# Side-chain preferences of a nanobody against an excisionase family protein

An arginine stands at the start of a short loop between two helices of the target, an excisionase family DNA binding protein from Pseudonocardiaceae. The site examined here includes this loop, its flanking helices and the C-terminal helix. All structures and outcomes are computed rather than measured, with each effect resting on a model's assessment of the predicted interface.

Target sequence: MSLEVLNNSIRDDRVEPEDEPCRTDLPRPIVLTVKEACQVLRISRWTLYDLIRARAIETITIGRSRRIPVSSVSKYIERRLAEDLQ

Starting nanobody: QVQLQESGGGLVQAGGSLRLSCAASGHTASSNYDGWFRQAPGKEREFVGAIIVVVEFTSYADSVKDRFTISRDNAKNTVYLEMNNLKPEDTAVYYCAALLSRVDPNGEARFYSYWGQGTQVTVSS

Co-folded model of the target and the binder:
């Protein structure tokens, strides 16, 4: 449900098997992998890490894995839109 | 060049409902992010809600949560804001916005923001 739903909207290279989204009954994803965040924003990993290093996008770490909350992506975009009004 | 046009604004009584539309023209690709903002007289423009269609994510300002719903019709390239149980404090000019990102050959992101001209919503007692 999670990754299969995304295939209709995002190109998926299928490099990794799906994460085990045991909570498929929830209405929306909470966090994204680095790959998923790049796909949502349509940017390179290089650019995403630049944004993370600049603290433009907040992330969390679970073990050795970086995850990007969807809310962080949304807030970054919200701020970019507000700045462009100027 | 993407152009956004809001429609559906007008005068409505408190407790009423209104549906705003934001039609995009000038390209056929879906935006990465579609947002609604509003600005009341004498106030700063404020966030109302947003949708990121590709991950089926919506978010709303606390003041409109549970009363407003954002949806998108990809075939019509149109974003909707369904506003229910309207209050006089919802009176404002409502703007839709879209953000597109493109990556150049060097991997550099280039972001393009687009805004509509705004549509007035007036909620009377």

Residues are numbered sequentially along each chain, without an antibody numbering scheme. All mutations are in the nanobody, or binder, and each step is compared with the baseline, the leading design at that point. The first baseline is the starting nanobody, which the model cannot place reliably on the target.

## CDR3 and the target's Arg42–Ser44 loop

In the A109D variant, binding is predicted to be much stronger than in the starting design. A well-defined complex emerges, in which the new aspartate lies against the target's Ile43 and Thr47 and forms hydrogen bonds with the backbone of Ser44 and the side chains of Ser44 and Thr47. Backbone amides and hydroxyls at the start of a helix are natural partners for side-chain oxygens, which alanine lacks, so this cluster probably anchors CDR3. A109D enters the baseline.

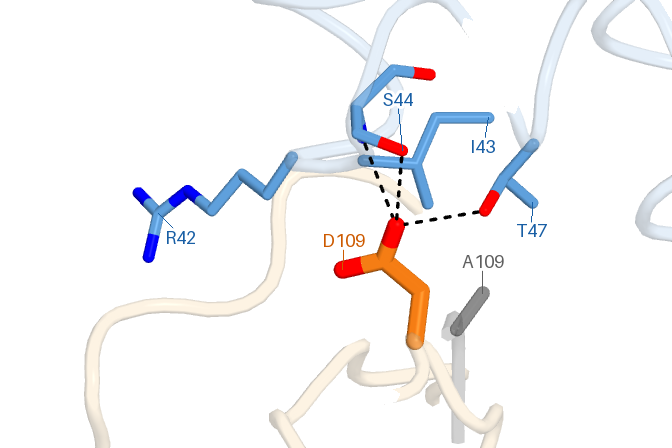
A109D beside the target's Arg42, Ile43, Ser44 and Thr47, with the old side chain in gray, the new one in orange and target residues in blue. Only one of the repeated predictions is pictured each time, with dashes for its possible hydrogen bonds; some don't hold up in repeat predictions, and the text doesn't count them.

F111Y is predicted to weaken binding greatly. The binder's Phe111 rests against the target's Leu41, Ile43 and Tyr76, and its backbone forms a hydrogen bond with Arg80. Tyrosine touches Ile43 and Arg80 but gives up the other interactions, and the binder's Asp109 no longer nestles against Thr47. The added hydroxyl is probably difficult to accommodate in this largely nonpolar space, and phenylalanine stays.

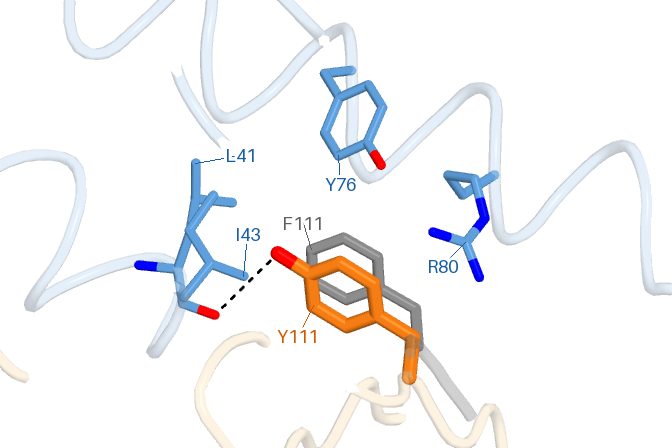
F111Y with the target's Leu41, Ile43, Tyr76 and Arg80.

Relative to the baseline, D109T is expected to bind far worse. The model can no longer settle on a complex. Threonine is polar, but it is short and branches close to the backbone, so its hydroxyl probably cannot reproduce the aspartate's bonds to the target's Ser44 and Thr47. Asp109 is retained.

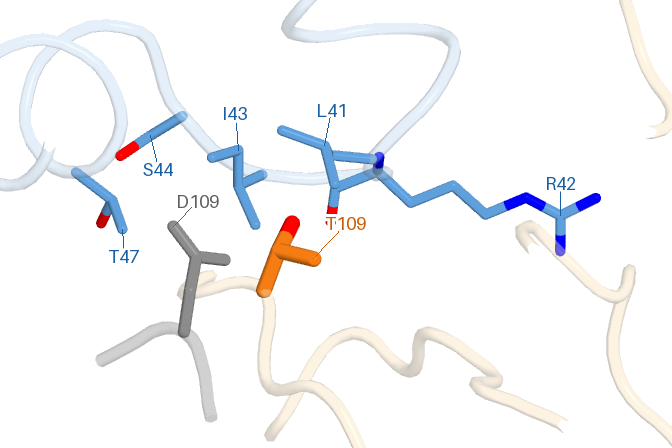
D109T laid onto the earlier design's pose, near the target's Ile43, Ser44 and Thr47.

## The target's C-terminal helix and its surroundings

Introduced into the baseline, F57V produces a large loss in predicted binding. The binder's Phe57, in CDR2, covers the target's Val70, Ser71 and Ser74, whereas the valine variant has no dependable placement. These small target residues offer a shallow surface that a broad ring can span and valine presumably cannot. The mutation is discarded.

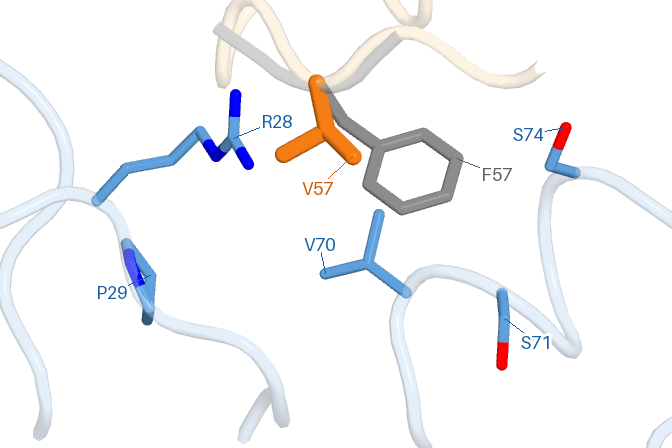
F57V laid onto the earlier design's pose, near the target's Val70, Ser71 and Ser74.

With L99M, the modelled complex remains about as stable as before. Methionine meets the same target residues as leucine, namely Ile77, Arg80 and Leu81, and the binder's Phe111 adds a contact with Arg80. One flexible hydrophobic side chain apparently substitutes for another here, and the baseline does not change.

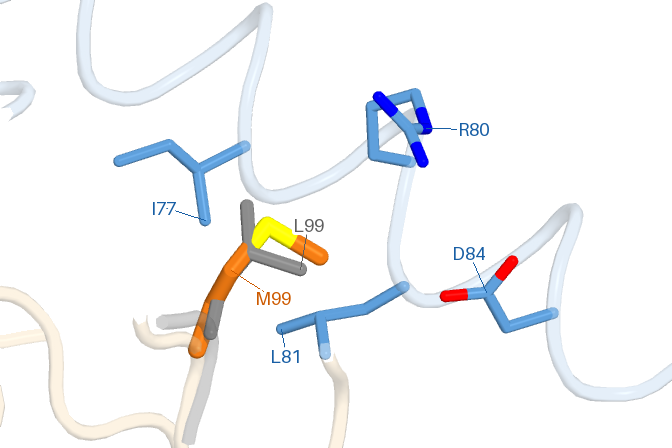
L99M with the target's Ile77, Arg80, Leu81 and Asp84.

The interface after Y33R is predicted to be far less stable. The binder's Tyr33, in CDR1, lies on the target's Ile77 and Leu81, and with arginine in its place the binding mode becomes uncertain. A long, charged side chain is probably costly to bury against these hydrophobic residues. Tyr33 stays.

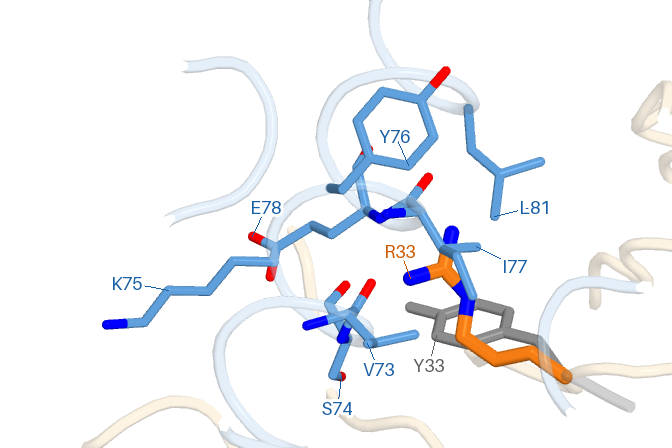
Y33R laid onto the earlier design's pose, near the target's Ser74, Ile77, Glu78 and Leu81.

In the V55Q variant, computed binding is much weaker than in the baseline. Valine at this CDR2 position touches the target's Val70, while glutamine reaches to its Leu32 and Val40 instead. The binder's Asn32 also loses a hydrogen bond to the Val40 backbone. The longer side chain seems to carry a polar amide into a hydrophobic patch, and it is not adopted.

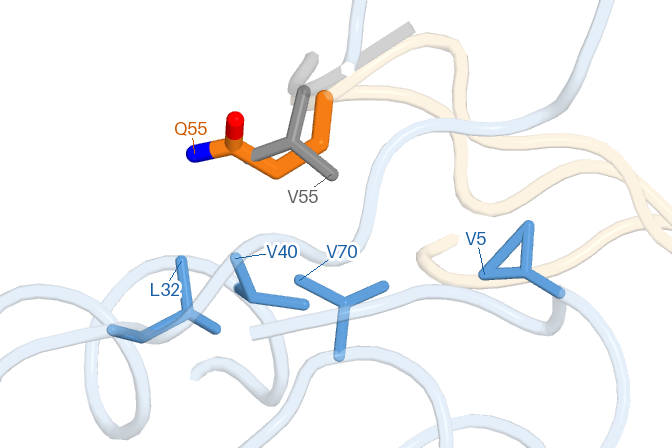
V55Q with the target's Val5, Leu32, Val40 and Val70.

L99F is predicted to strengthen binding. The ring keeps leucine's contacts with the target's Ile77 and Arg80 but not with Leu81. The binder's Phe111 shifts from Leu41 and Tyr76 toward Arg80, its Ser101 loses a contact with Arg42, and its Asn32 gains a hydrogen bond to the Leu41 backbone. An aromatic face may fit well between Ile77 and the long Arg80 side chain, although this mixture of gains and losses does not settle the cause. L99F joins A109D in the baseline.

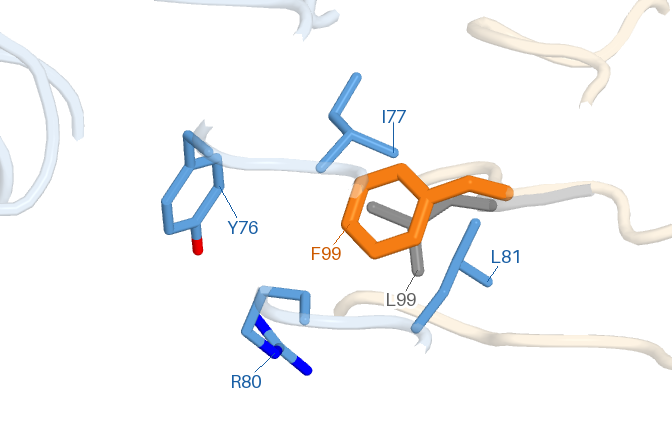
L99F with the target's Tyr76, Ile77, Arg80 and Leu81.

## The rim near the target's Arg42, Arg28 and Asp84

Relative to the baseline, L100A is expected to bind about equally well. The binder's Leu100 only grazes the target's Arg42, and alanine makes no consistent contact. Although it neighbours Phe99 in CDR3, this side chain appears to contribute little. The baseline keeps leucine.

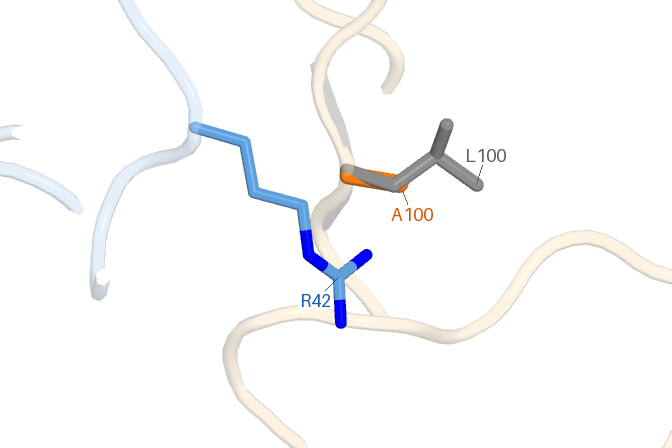
L100A near the target's Arg42.

Introduced together, E56S+F99L+L100G+S113N produce no net change in predicted binding. Ser56 lacks the glutamate's salt bridge to the target's Arg28, Leu99 still meets Ile77 and Arg80, and Gly100 lies clear of the target. Asn113 trades the serine's hydrogen bond to Asp84 for contact with Leu81, while the binder's Trp115 takes up a hydrogen bond to Asp84. Since leucine at 99 was previously less favorable than phenylalanine, compensation is possible, but the individual effects cannot be separated. The set is not carried forward.

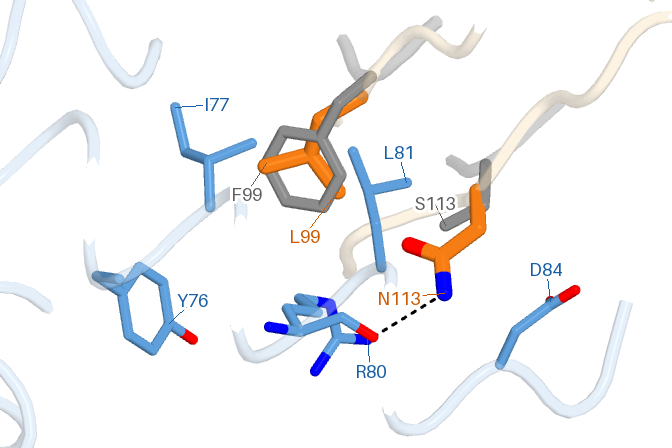
S113N and F99L with the target's Tyr76, Ile77, Arg80, Leu81 and Asp84.

With S113P, the computed strength of the complex is essentially unchanged. Proline remains against the target's Asp84 but cannot make the serine's hydrogen bond. That bond probably adds little, as is common at the edge of an interface where water competes for polar groups. Ser113 remains in the baseline.

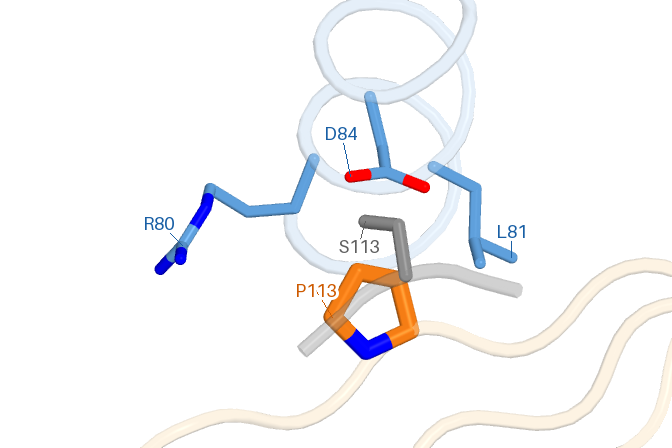
S113P with the target's Arg80, Leu81 and Asp84.

## CDR1 and CDR2 around the target's Val40 and Val70

The interface after A29E+N32V+F57Y is predicted to be more stable. Val32 replaces the asparagine's hydrogen bonds to the target's Arg42 and the Val40 and Leu41 backbone with nonpolar contact against Leu41 and Arg42. Tyr57 keeps a ring over the target's Val70 and Ser71, touching Ile30 in place of Ser74, while Glu29, like the alanine before it, has no stable partner in this model.

Elsewhere, the binder's Phe111 gains contacts with Leu51 and Tyr76, and its Glu56 loses the Arg28 salt bridge. Improved hydrophobic fit may outweigh the lost polar bonds, but no single mutation can be credited. All three enter the baseline.

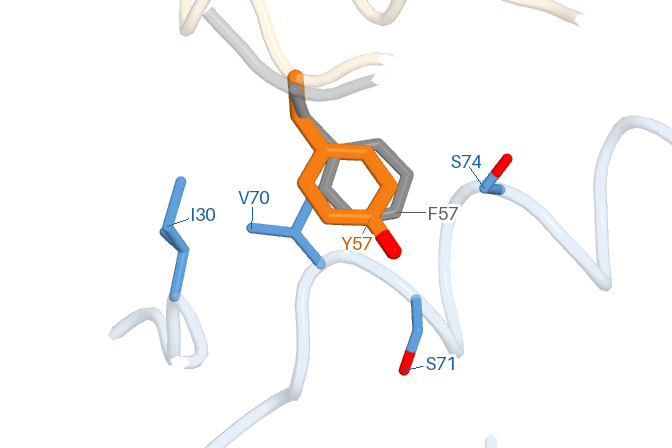
F57Y with the target's Ile30, Val70, Ser71 and Ser74.

In the V55T variant, binding is predicted to be about as strong as in the baseline. Valine's contact with the target's Val70 gives way to glancing contacts with Arg28, Val40 and Val70. Threonine has nearly the shape of valine, so its acceptance, set against the glutamine result, suggests that compactness matters more here than a strictly nonpolar side chain. The baseline is unchanged.

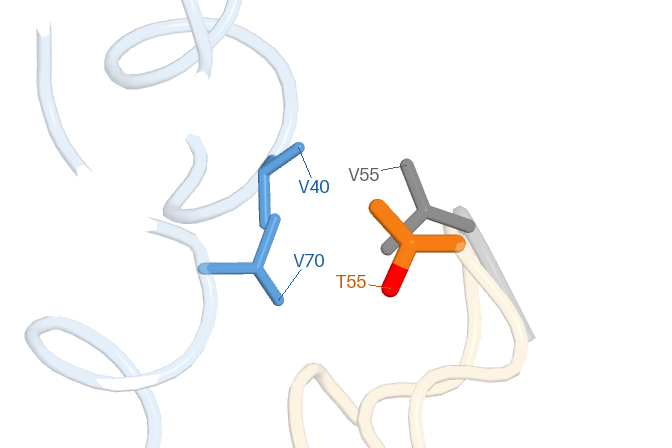
V55T with the target's Val40 and Val70.

S30T+Y33R+Y57T+T58N is predicted to weaken binding severely. No reliable complex is found. In the baseline, the backbone of the binder's Ser30 bonds to the target's Arg42, Tyr33 covers Ser74, Ile77 and Leu81, Tyr57 covers Ile30, Val70 and Ser71, and Thr58 has no regular contact. Y33R was damaging alone, and Y57T resembles the earlier removal of that ring, so either could be responsible. None of these mutations is kept.

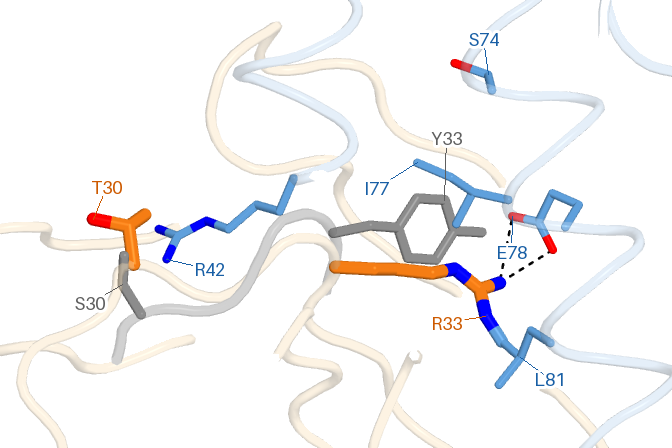
Y33R and S30T with the target's Arg42, Ser74, Ile77, Glu78 and Leu81.

Relative to the baseline, S31I+D34N+I52L+V55T is expected to bind better. Leu52 keeps isoleucine's contact with the target's Ser74 and exchanges Val70 for Val40 and Val73, while Thr55 stays on Val70. Position 31 only brushes Arg42 before and after, and position 34 remains out of contact. The binder's Val54, Phe99 and Ser101 regain contacts with Val40, Leu81 and Arg42, respectively, although its Ser30 loses the backbone bond to Arg42.

Leucine's different branching may fit the valine patch better, but this is not isolated, and removing the charge at 34 could also matter. V55T alone had little effect. All four mutations pass into the baseline.

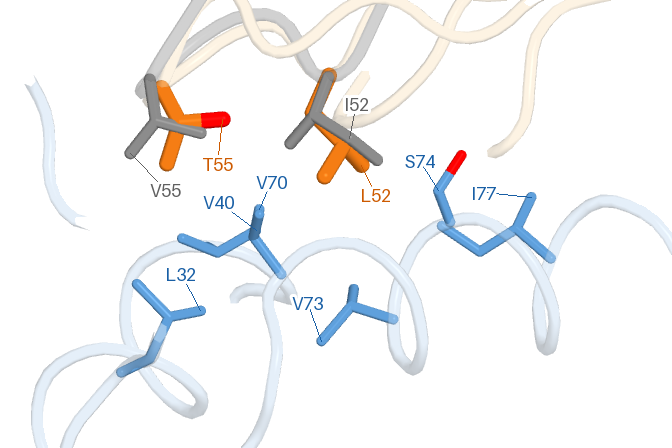
I52L and V55T with the target's Val40, Val70, Val73 and Ser74.

## Contacts across the target's loops and C-terminal helix

Introduced into this baseline, D109N produces no appreciable change in predicted binding. Asparagine preserves the aspartate's contacts with the target's Ile43 and Thr47 and its hydrogen bonds to Ser44 and Thr47. Together with the alanine and threonine results, this suggests that the site selects for side-chain length and hydrogen-bonding geometry rather than negative charge. Asp109 stays.

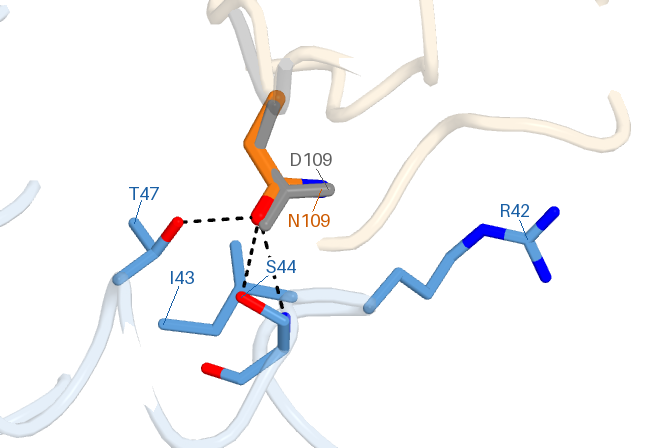
D109N with the target's Arg42, Ile43, Ser44 and Thr47.

With Y33G, the modelled complex holds about as well as before. The tyrosine's contacts with the target's Ser74, Ile77 and Leu81 shrink to a slight touch on Ile77. The binder's Phe37 gains contacts with Ala82 and Leu85, and its Phe99 with Tyr76, which may compensate. The ring is thus dispensable in this background, implying that Y33R suffers more from the arginine it introduces than from the tyrosine it removes. The baseline retains Tyr33.

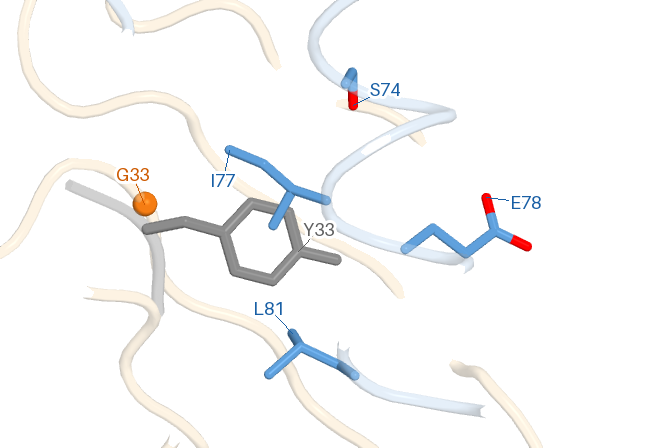
Y33G with the target's Ser74, Ile77, Glu78 and Leu81.

The interface after E56D is predicted to be about as stable as before. The binder's Glu56 again forms a salt bridge with the target's Arg28 in this baseline, and the shorter aspartate makes no lasting contact. The bridge comes and goes between designs and appears to contribute little. Glutamate is retained.

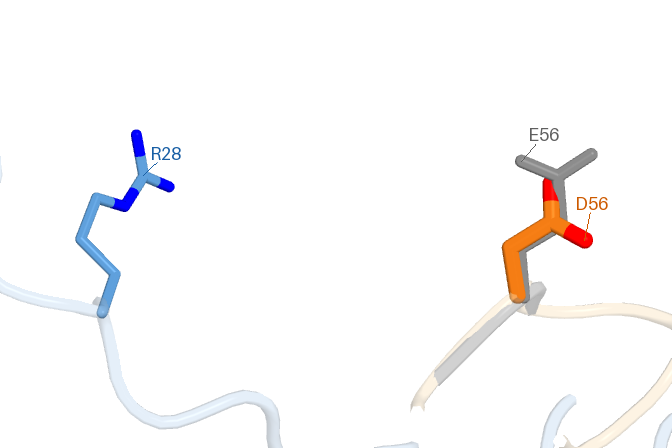
E56D near the target's Arg28.

In the S101N variant, computed binding is comparable to that of the baseline. The binder's Ser101 forms hydrogen bonds with the backbone of the target's Leu41 and Arg42. Asparagine keeps the Arg42 bond, loses that to Leu41 and adds contact with Ile43, while the binder's Phe99 lets go of Leu81. Either small polar residue seems able to engage this loop, and serine stays.

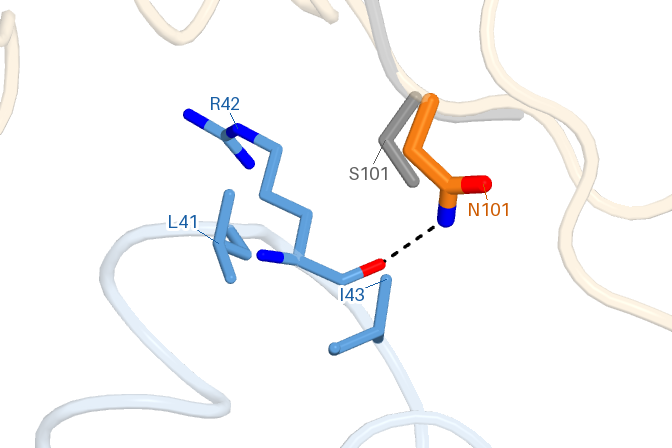
S101N with the target's Leu41, Arg42 and Ile43.

## The assembled interface

The best design overall is the baseline established by S31I+D34N+I52L+V55T, which also carries A109D, L99F and A29E+N32V+F57Y. It is predicted to bind far better than the starting nanobody, and its interface is modelled with confidence.

Final sequence: QVQLQESGGGLVQAGGSLRLSCAASGHTESIVYNGWFRQAPGKEREFVGAILVVTEYTSYADSVKDRFTISRDNAKNTVYLEMNNLKPEDTAVYYCAAFLSRVDPNGEDRFYSYWGQGTQVTVSS

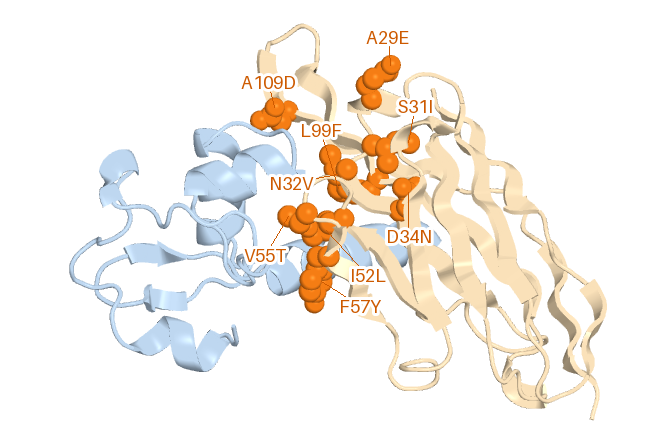
The whole final complex, with the target in pale blue, the binder in pale orange and side chains that differ from the start as orange spheres.

The predictions favor a polar anchor flanked by hydrophobic contacts. The anchor is aspartate or asparagine at binder position 109, bonded to the target's Ser44 and Thr47. Beside it, they favor phenylalanine at 111, against Ile43, Leu51, Tyr76 and Arg80, and a small polar residue at 101 for the backbone of the Arg42 loop.

Along the target's C-terminal helix, the preference is for an aromatic ring at binder position 57, over Val70, Ser71 and Ser74, and a large hydrophobic residue at 99, preferably phenylalanine, against Ile77, Arg80 and Leu81. The binder's framework residues Phe37, Arg45 and Trp115 extend this contact over Leu81 and Leu85. A compact valine or threonine suits position 55, while Val32 and Leu52 in the binder are supported only as members of favorable combinations.

The predictions are tolerant at binder positions 56, 100 and 113, where the salt bridge to Arg28 and the hydrogen bond to Asp84 appear optional, and they accept either tyrosine or glycine at 33. They disfavor alanine or threonine at 109, tyrosine at 111, a small branched residue at 57, glutamine at 55 and arginine at 33.